# Substitutions in a minibinder against a Paenibacillus response regulator receiver

The target was a response regulator receiver from Paenibacillus.

Target sequence: MNSLALIDDDPILLSVLEEIFGLRGLQVTAYGSPLKALEELPEARPDAVLSDCIMPHIDGFELCRKLRGSPGFTRTPIFLMSAKHSISELSKAMMSGADEYVIKPFSPDDMMKKLAETYEKKNNPVRIKPGGR

Starting binder sequence: MTKEEALEKIEEMDEVIENADSHAEGVKNGAPLDPEAIKELEFAISEVEKTIEAIKEQIKKGNLKEDEVKEVLEDLYDKYKEYEEVLAQ

Co-folded model of the target and the binder:
Amino acid sequence: MNSLALIDDDPILLSVLEEIFGLRGLQVTAYGSPLKALEELPEARPDAVLSDCIMPHIDGFELCRKLRGSPGFTRTPIFLMSAKHSISELSKAMMSGADEYVIKPFSPDDMMKKLAETYEKKNNPVRIKPGGR
Amino acid sequence: MTKEEALEKIEEMDEVIENADSHAEGVKNGAPLDPEAIKELEFAISEVEKTIEAIKEQIKKGNLKEDEVKEVLEDLYDKYKEYEEVLAQ
């Protein structure tokens, strides 16, 4: 896993996270607009997506649903992050097709580990051959 | 119950859980299990049970996929157990 898209309408948080993940070796593209992210991500094809849940115009749940409708995003790790744990947000996140729902603040190292593990799992599925030969 | 009604019950659980968690945390920190705390924890258990059953009904009807709601169900079962344990003190 080498590239990460960040989507959040908070420009300060975007700048901080972009730097933190960049220092850890990721190629980071930050989007302050979920509409612009939705327009560009199908061609950019990042290895993973990390998006806020609550944003103006298009929230993270709708963004996730739309990305999953793109052929290039069926396997892409998509994590949604939120300031507070909420049963309703967890429900919306999972039903939108997100792989994880994460509470801020998070450990950057733990987040990278989870993103990388999800990326590897989805790109290296277990193969079972009939007959075993 | 319709899929939309079941989703509404999930959404309503935010306030139910928040209130019950306030009482459960208080009791865990040494507050007495007074009648108001008992009432609120018992209400939360009842609403959690109803919400779990609503979700299971929608899975049986094919309106929800188990993978979509697995983590929600796990979270609800954990809350159920937590509130039962607080009441059992």

All structures, and all verdicts on whether binding rose, fell or held steady, were computed rather than measured.

Round 1. With serine in place of Asp14, in helix 1, the binder was predicted to underperform the starting design, which remained the template, meaning the best design so far. The aspartate had hydrogen-bonded to target Ser86 and Ser88 and to the backbone of target Ile87 and Ser88. The variant could not be placed reliably on the target. A short, neutral serine probably could not engage as many partners as a carboxylate.

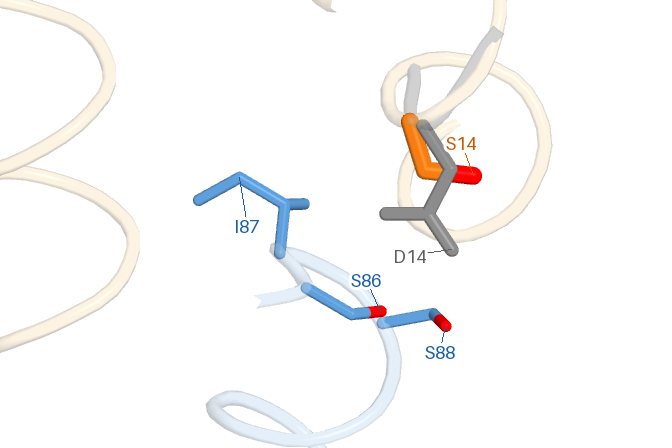
Serine (orange) in place of binder Asp14 (gray), overlaid on the template's pose, with target Ser86, Ile87 and Ser88 in blue. Dashes in these pictures mark polar contacts in a single prediction; the text goes by what most predictions agree on, which may be fewer bonds.

Round 2. Against the target, the form with leucine in place of Ile10 was predicted to perform worse than the template. This helix 1 isoleucine had rested against target Ile87, whereas the variant's binding position was uncertain. The two side chains are equal in size and similarly hydrophobic but branch at different carbons, which suggested that shape mattered here.

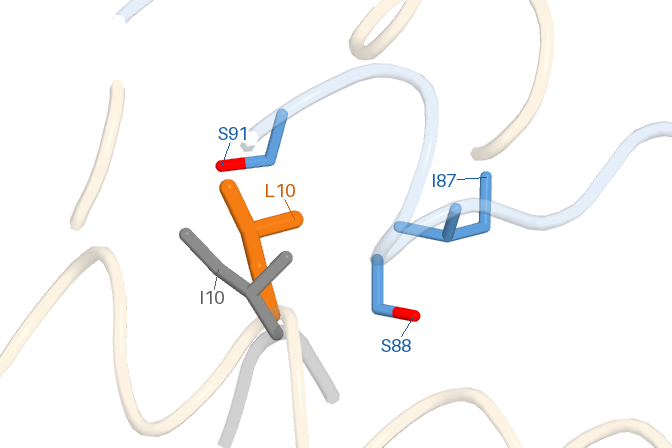
Leucine in place of binder Ile10, with target Ile87, Ser88 and Ser91.

Round 3. Asparagine went in place of Val72, in binder helix 3, and predicted affinity worsened. Valine had sat against Leu90 and Ser91 on the target's helix, and no dependable complex emerged without it. A polar amide was probably a poor partner for the leucine, since burying it costs hydrogen bonds to water.

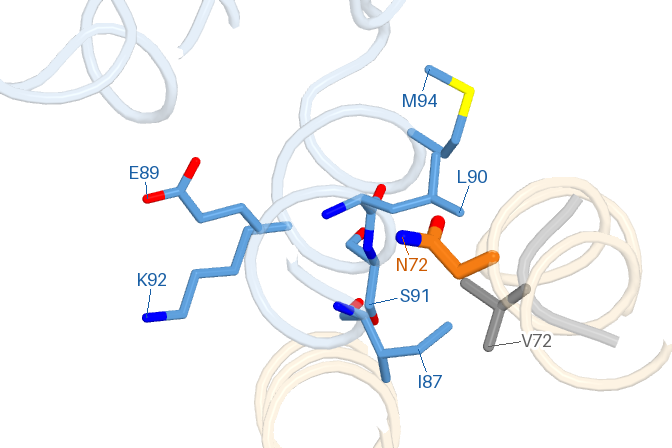
Asparagine in place of binder Val72, overlaid on the template's pose, near target Ile87, Leu90, Ser91 and Met94.

Round 4. With serine in place of Leu64, the modelled binder appeared to hold the target less tightly. This loop leucine had only grazed target Met95, yet the variant had no trustworthy placement. So faint a contact hardly explained the result, although the leucine may also have helped to organize the binder's own loop.

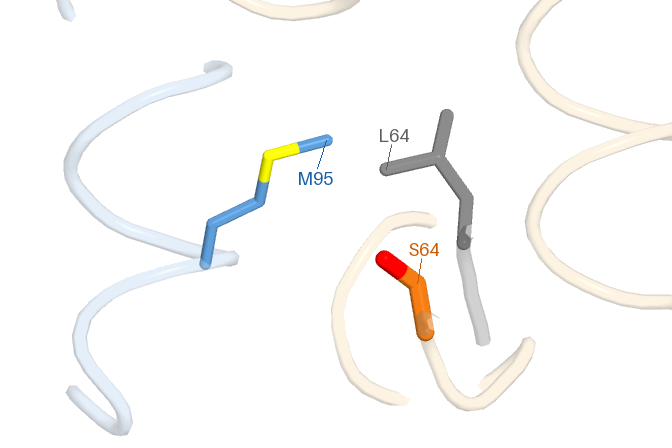
Serine in place of binder Leu64, with target Met95.

Round 5. Against the template, the variant with serine in place of Ile10 lost on predicted affinity. How it sat on the target was unresolved. Serine removed most of the hydrocarbon that had met target Ile87, and plausibly left a gap and a polar hydroxyl beside that nonpolar side chain.

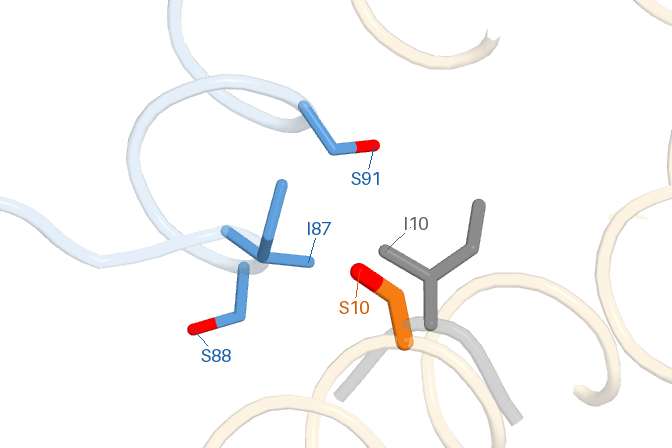
Serine in place of binder Ile10, overlaid on the template's pose, with target Ile87, Ser88 and Ser91.

Round 6. As long as it carried tyrosine in place of Ile10, the binder was expected to underperform the template. The isoleucine's contact with target Ile87 gave way to an uncertain arrangement. Tyrosine offered ample surface, but its flat, hydroxyl-tipped ring probably fitted badly in a space suited to a compact aliphatic group.

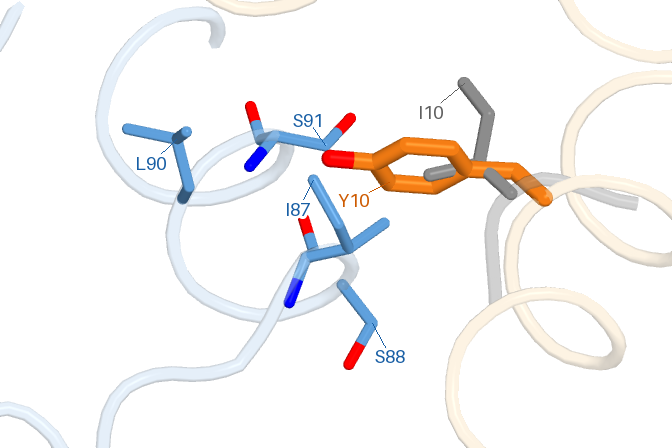
Tyrosine in place of binder Ile10, overlaid on the template's pose, with target Ile87, Ser88, Leu90 and Ser91.

Round 7. The form with serine in place of Glu11 performed worse than the template in the predictions. Glutamate, in binder helix 1, had lain against target Ser88, and the variant found no well-defined position. Serine may have been too short to preserve that contact, and it also removed a negative charge near target Lys92.

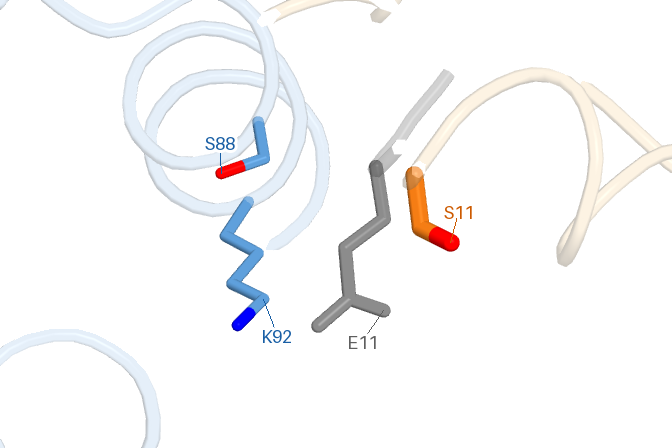
Serine in place of binder Glu11, overlaid on the template's pose, with target Ser88 and Lys92.

Round 8. This round put histidine in place of Glu68, in binder helix 3, and computed affinity fell. Glutamate had leaned on target Met95, a reminder that charged residues can also supply packing surface. The variant's contacts could not be established, but a rigid ring may have followed the methionine less well than a flexible chain.

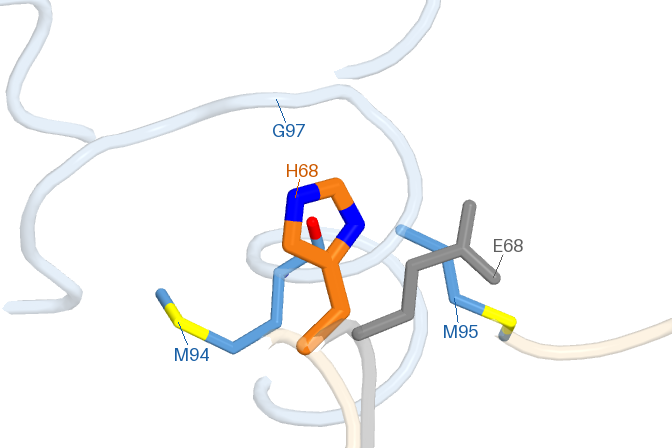
Histidine in place of binder Glu68, overlaid on the template's pose, with target Met94, Met95 and Gly97.

Round 9. With tryptophan in place of Ile10, the binder was predicted to bind less tightly. No convincing complex formed in the model, perhaps because the bulky indole crowded target Ile87, the isoleucine's partner. Smaller, larger and equal-sized replacements had now all lost, pointing to a preference for the particular shape of isoleucine.

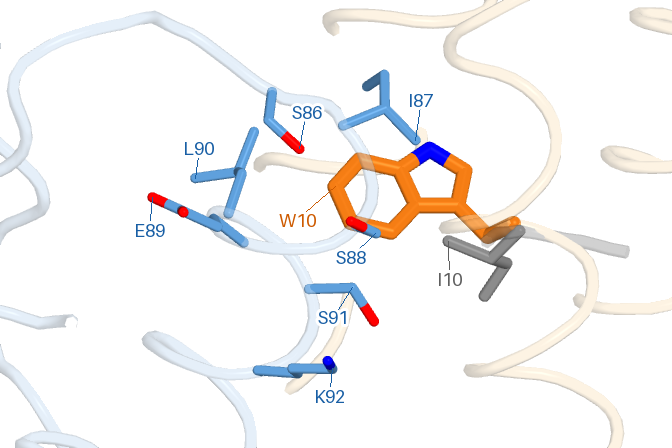
Tryptophan in place of binder Ile10, overlaid on the template's pose, with target Ser86 through Lys92.

Round 10. Compared with the template, the variant with histidine in place of Val72 lost on computed affinity. Valine's fit against target Leu90 and Ser91 had no reliable counterpart in the variant. Histidine, like asparagine, is larger and more polar than valine, so both results suggested a site suited to a small hydrophobic residue.

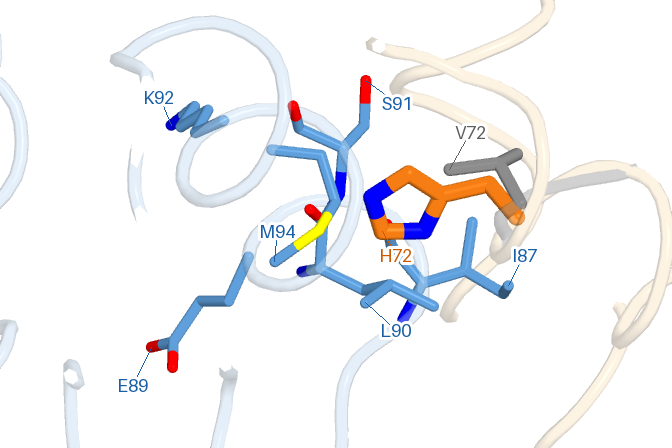
Histidine in place of binder Val72, overlaid on the template's pose, near target Ile87, Leu90, Ser91 and Met94.

Round 11. Given glutamine in place of Asp14, the binder was expected to fall short of the template. The aspartate's hydrogen bonds had spanned target Ser86 to Ser88, while the variant's placement was doubtful. That stretch begins a target helix, and exposed backbone NH groups at such sites generally welcome a negative charge. Glutamine, neutral and longer, probably matched neither the charge nor the spacing.

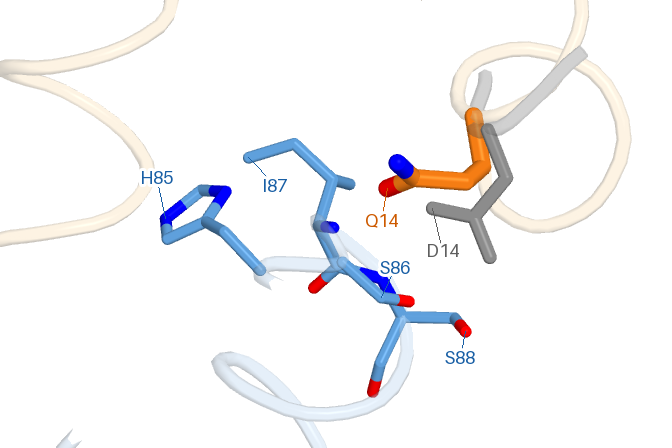
Glutamine in place of binder Asp14, overlaid on the template's pose, with target His85 through Ser88.

Round 12. Against the target, the form with phenylalanine in place of Ile17 was predicted to do worse than the template. This helix 1 isoleucine had joined binder Ile10 and Asp75 around target Ile87. The variant yielded no clear binding geometry, possibly because the aromatic ring was too large for that cluster. The starting design was still the template.

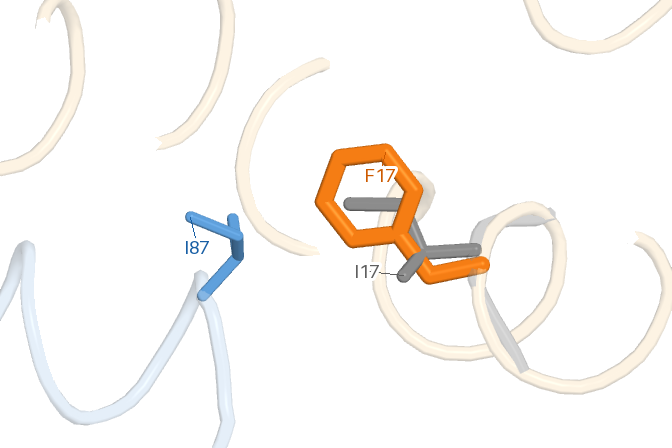
Phenylalanine in place of binder Ile17, overlaid on the template's pose, with target Ile87.

Round 13. Lysine went in place of Glu71, in binder helix 3, and predicted affinity improved. Glutamate had lain across target Leu90 and Met94. Lysine kept both contacts and added a salt bridge to target Glu100. Its long hydrocarbon stem apparently served the nonpolar surface, while the reversed charge turned a likely repulsion into an attraction. This variant became the template.

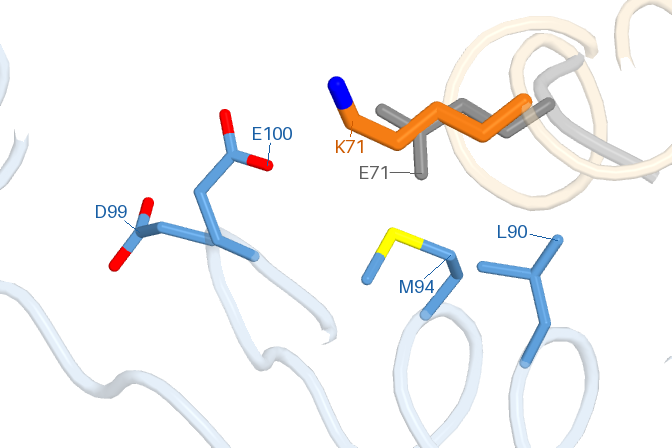
Lysine in place of binder Glu71, with target Leu90, Met94, Asp99 and Glu100.

Round 14. With serine in place of Asp14, now alongside Lys71, the modelled binder appeared to bind far less tightly than the template. The aspartate had kept its hydrogen bonds to target Ser86, Ile87 and Ser88 and also nestled against Ser88. Without it, the binder could not be positioned with any assurance. The salt bridge from helix 3 apparently could not compensate for losing this network.

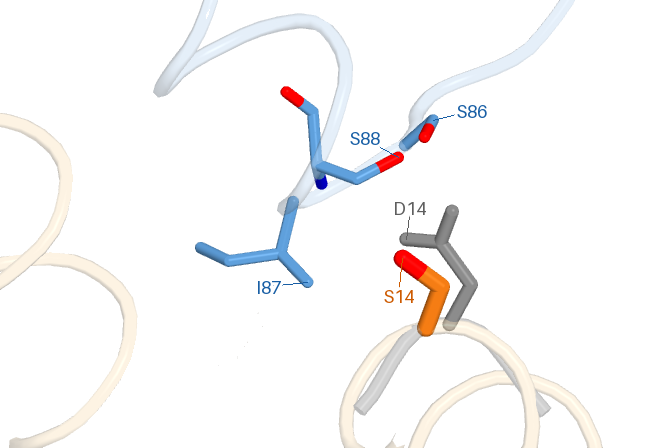
Serine in place of binder Asp14, overlaid on the Lys71 template's pose, with target Ser86, Ile87 and Ser88.

Round 15. Against the template, the variant with valine in place of Leu7 lost heavily on predicted affinity. Leucine had reached from binder helix 1 to target Met95, and the variant's interface was left undefined. Valine is also hydrophobic, but it is shorter and less comfortable in a helix, so lost reach or a less stable helix could have been responsible.

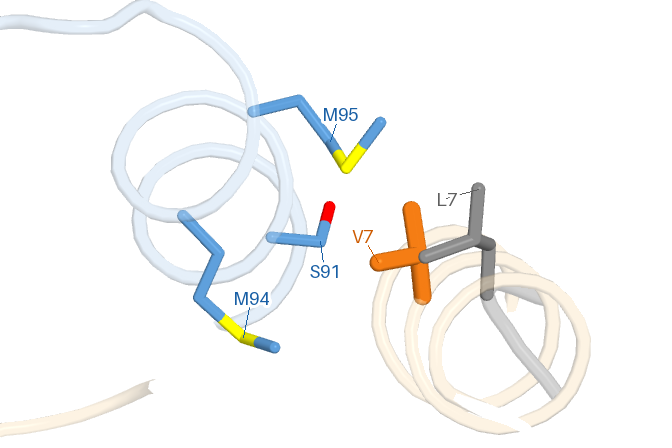
Valine in place of binder Leu7, with target Ser91, Met94 and Met95.

Round 16. As long as it included methionine in place of Val69, the binder was predicted to outbind the template. Valine, in helix 3, had scarcely reached target Met95, whereas methionine settled against it. The longer, flexible side chain probably closed a gap and buried more nonpolar surface. Met69 was carried forward with Lys71 in the new template.

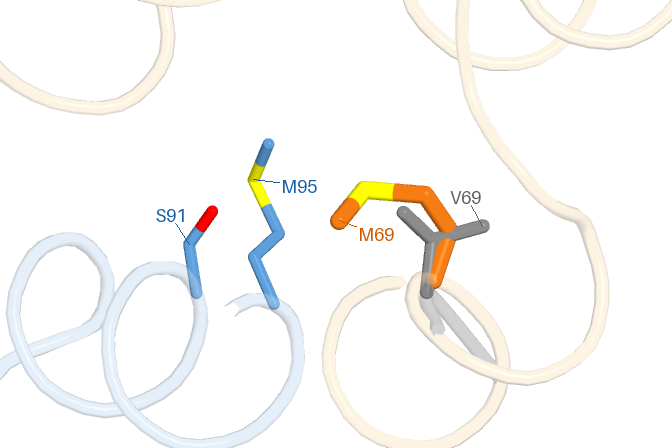
Methionine in place of binder Val69, with target Ser91 and Met95.

Round 17. The form with glutamine in place of Asp14, built on the template carrying Met69 and Lys71, was predicted to perform far worse. Aspartate had still made its hydrogen bonds at the start of the target helix, along with its close contact with Ser88, and the variant gave no credible bound arrangement. Even with added contacts elsewhere, the interface seemed to depend on a short, negatively charged side chain here.

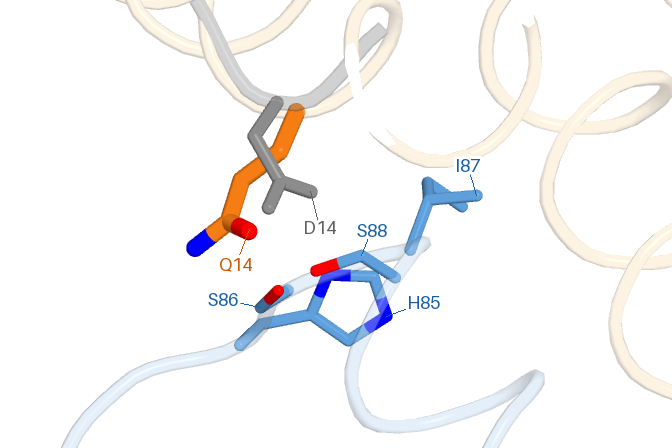
Glutamine in place of binder Asp14, overlaid on the template's pose, with target His85, Ser86, Ile87 and Ser88.

Round 18. This round put lysine in place of Tyr80, in binder helix 3, and computed affinity improved. Neither residue touched the target consistently, so the contacts did not explain the gain. An indirect effect on the binder's charge or helix packing was possible. The substitution was kept.

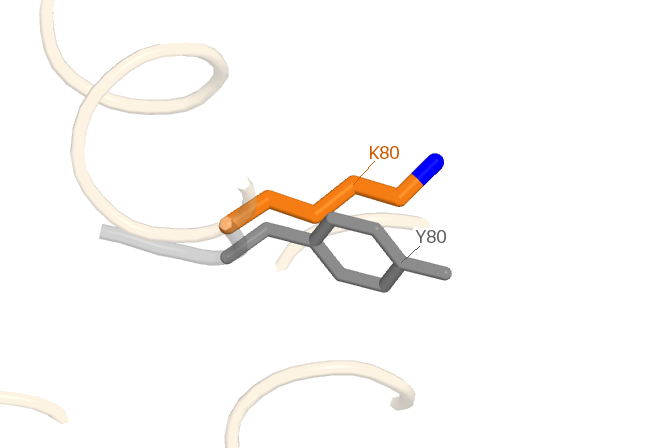
Lysine in place of binder Tyr80, with no target residue near enough to be drawn.

The best design overall combined methionine in place of Val69, lysine in place of Glu71 and lysine in place of Tyr80. It was predicted to bind far better than the starting design, and its interface was modelled with confidence.

Final binder sequence: MTKEEALEKIEEMDEVIENADSHAEGVKNGAPLDPEAIKELEFAISEVEKTIEAIKEQIKKGNLKEDEMKKVLEDLYDKKKEYEEVLAQ

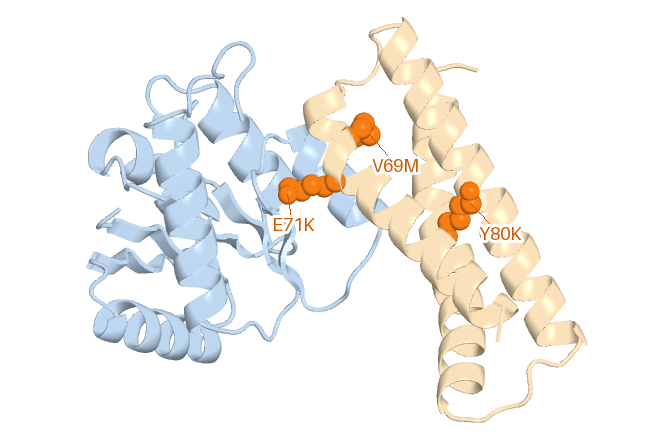
The whole final complex, with the target pale blue, the binder pale orange, and binder side chains Met69, Lys71 and Lys80 as orange spheres.

The predictions favored a binder that gripped the start of the target's helix through both hydrogen bonds and close packing. Binder Asp14 supplied the hydrogen bonds to target Ser86 through Ser88, and neither serine nor glutamine could stand in for it. In the final model, target Ile87 was surrounded by binder Ile10, Ile17, Asp75 and Leu76, with Asp75 also hydrogen-bonding to target His85. Compact, branched hydrophobic residues were preferred in this region: isoleucine at binder positions 10 and 17, and valine at 72, facing target Leu90 and Ser91.

Farther along, the predictions favored side chains long enough to reach target Met95, namely binder Leu7, Leu64, Glu68 and Met69. They also favored complementary charges beside the nonpolar patch. Binder Lys71 lay against target Met94 and paired with target Glu100, while binder Glu11 formed a salt bridge with target Lys92 in the final complex. Lysine was preferred to tyrosine at binder position 80, for no clear structural reason.

On the same computed evidence, the binder substitutions to avoid were loss of the aspartate at 14, any of the tested changes of shape at 10, an aromatic ring at 17, larger polar residues at 72, shorter side chains at 7, 11 or 64, and histidine at 68.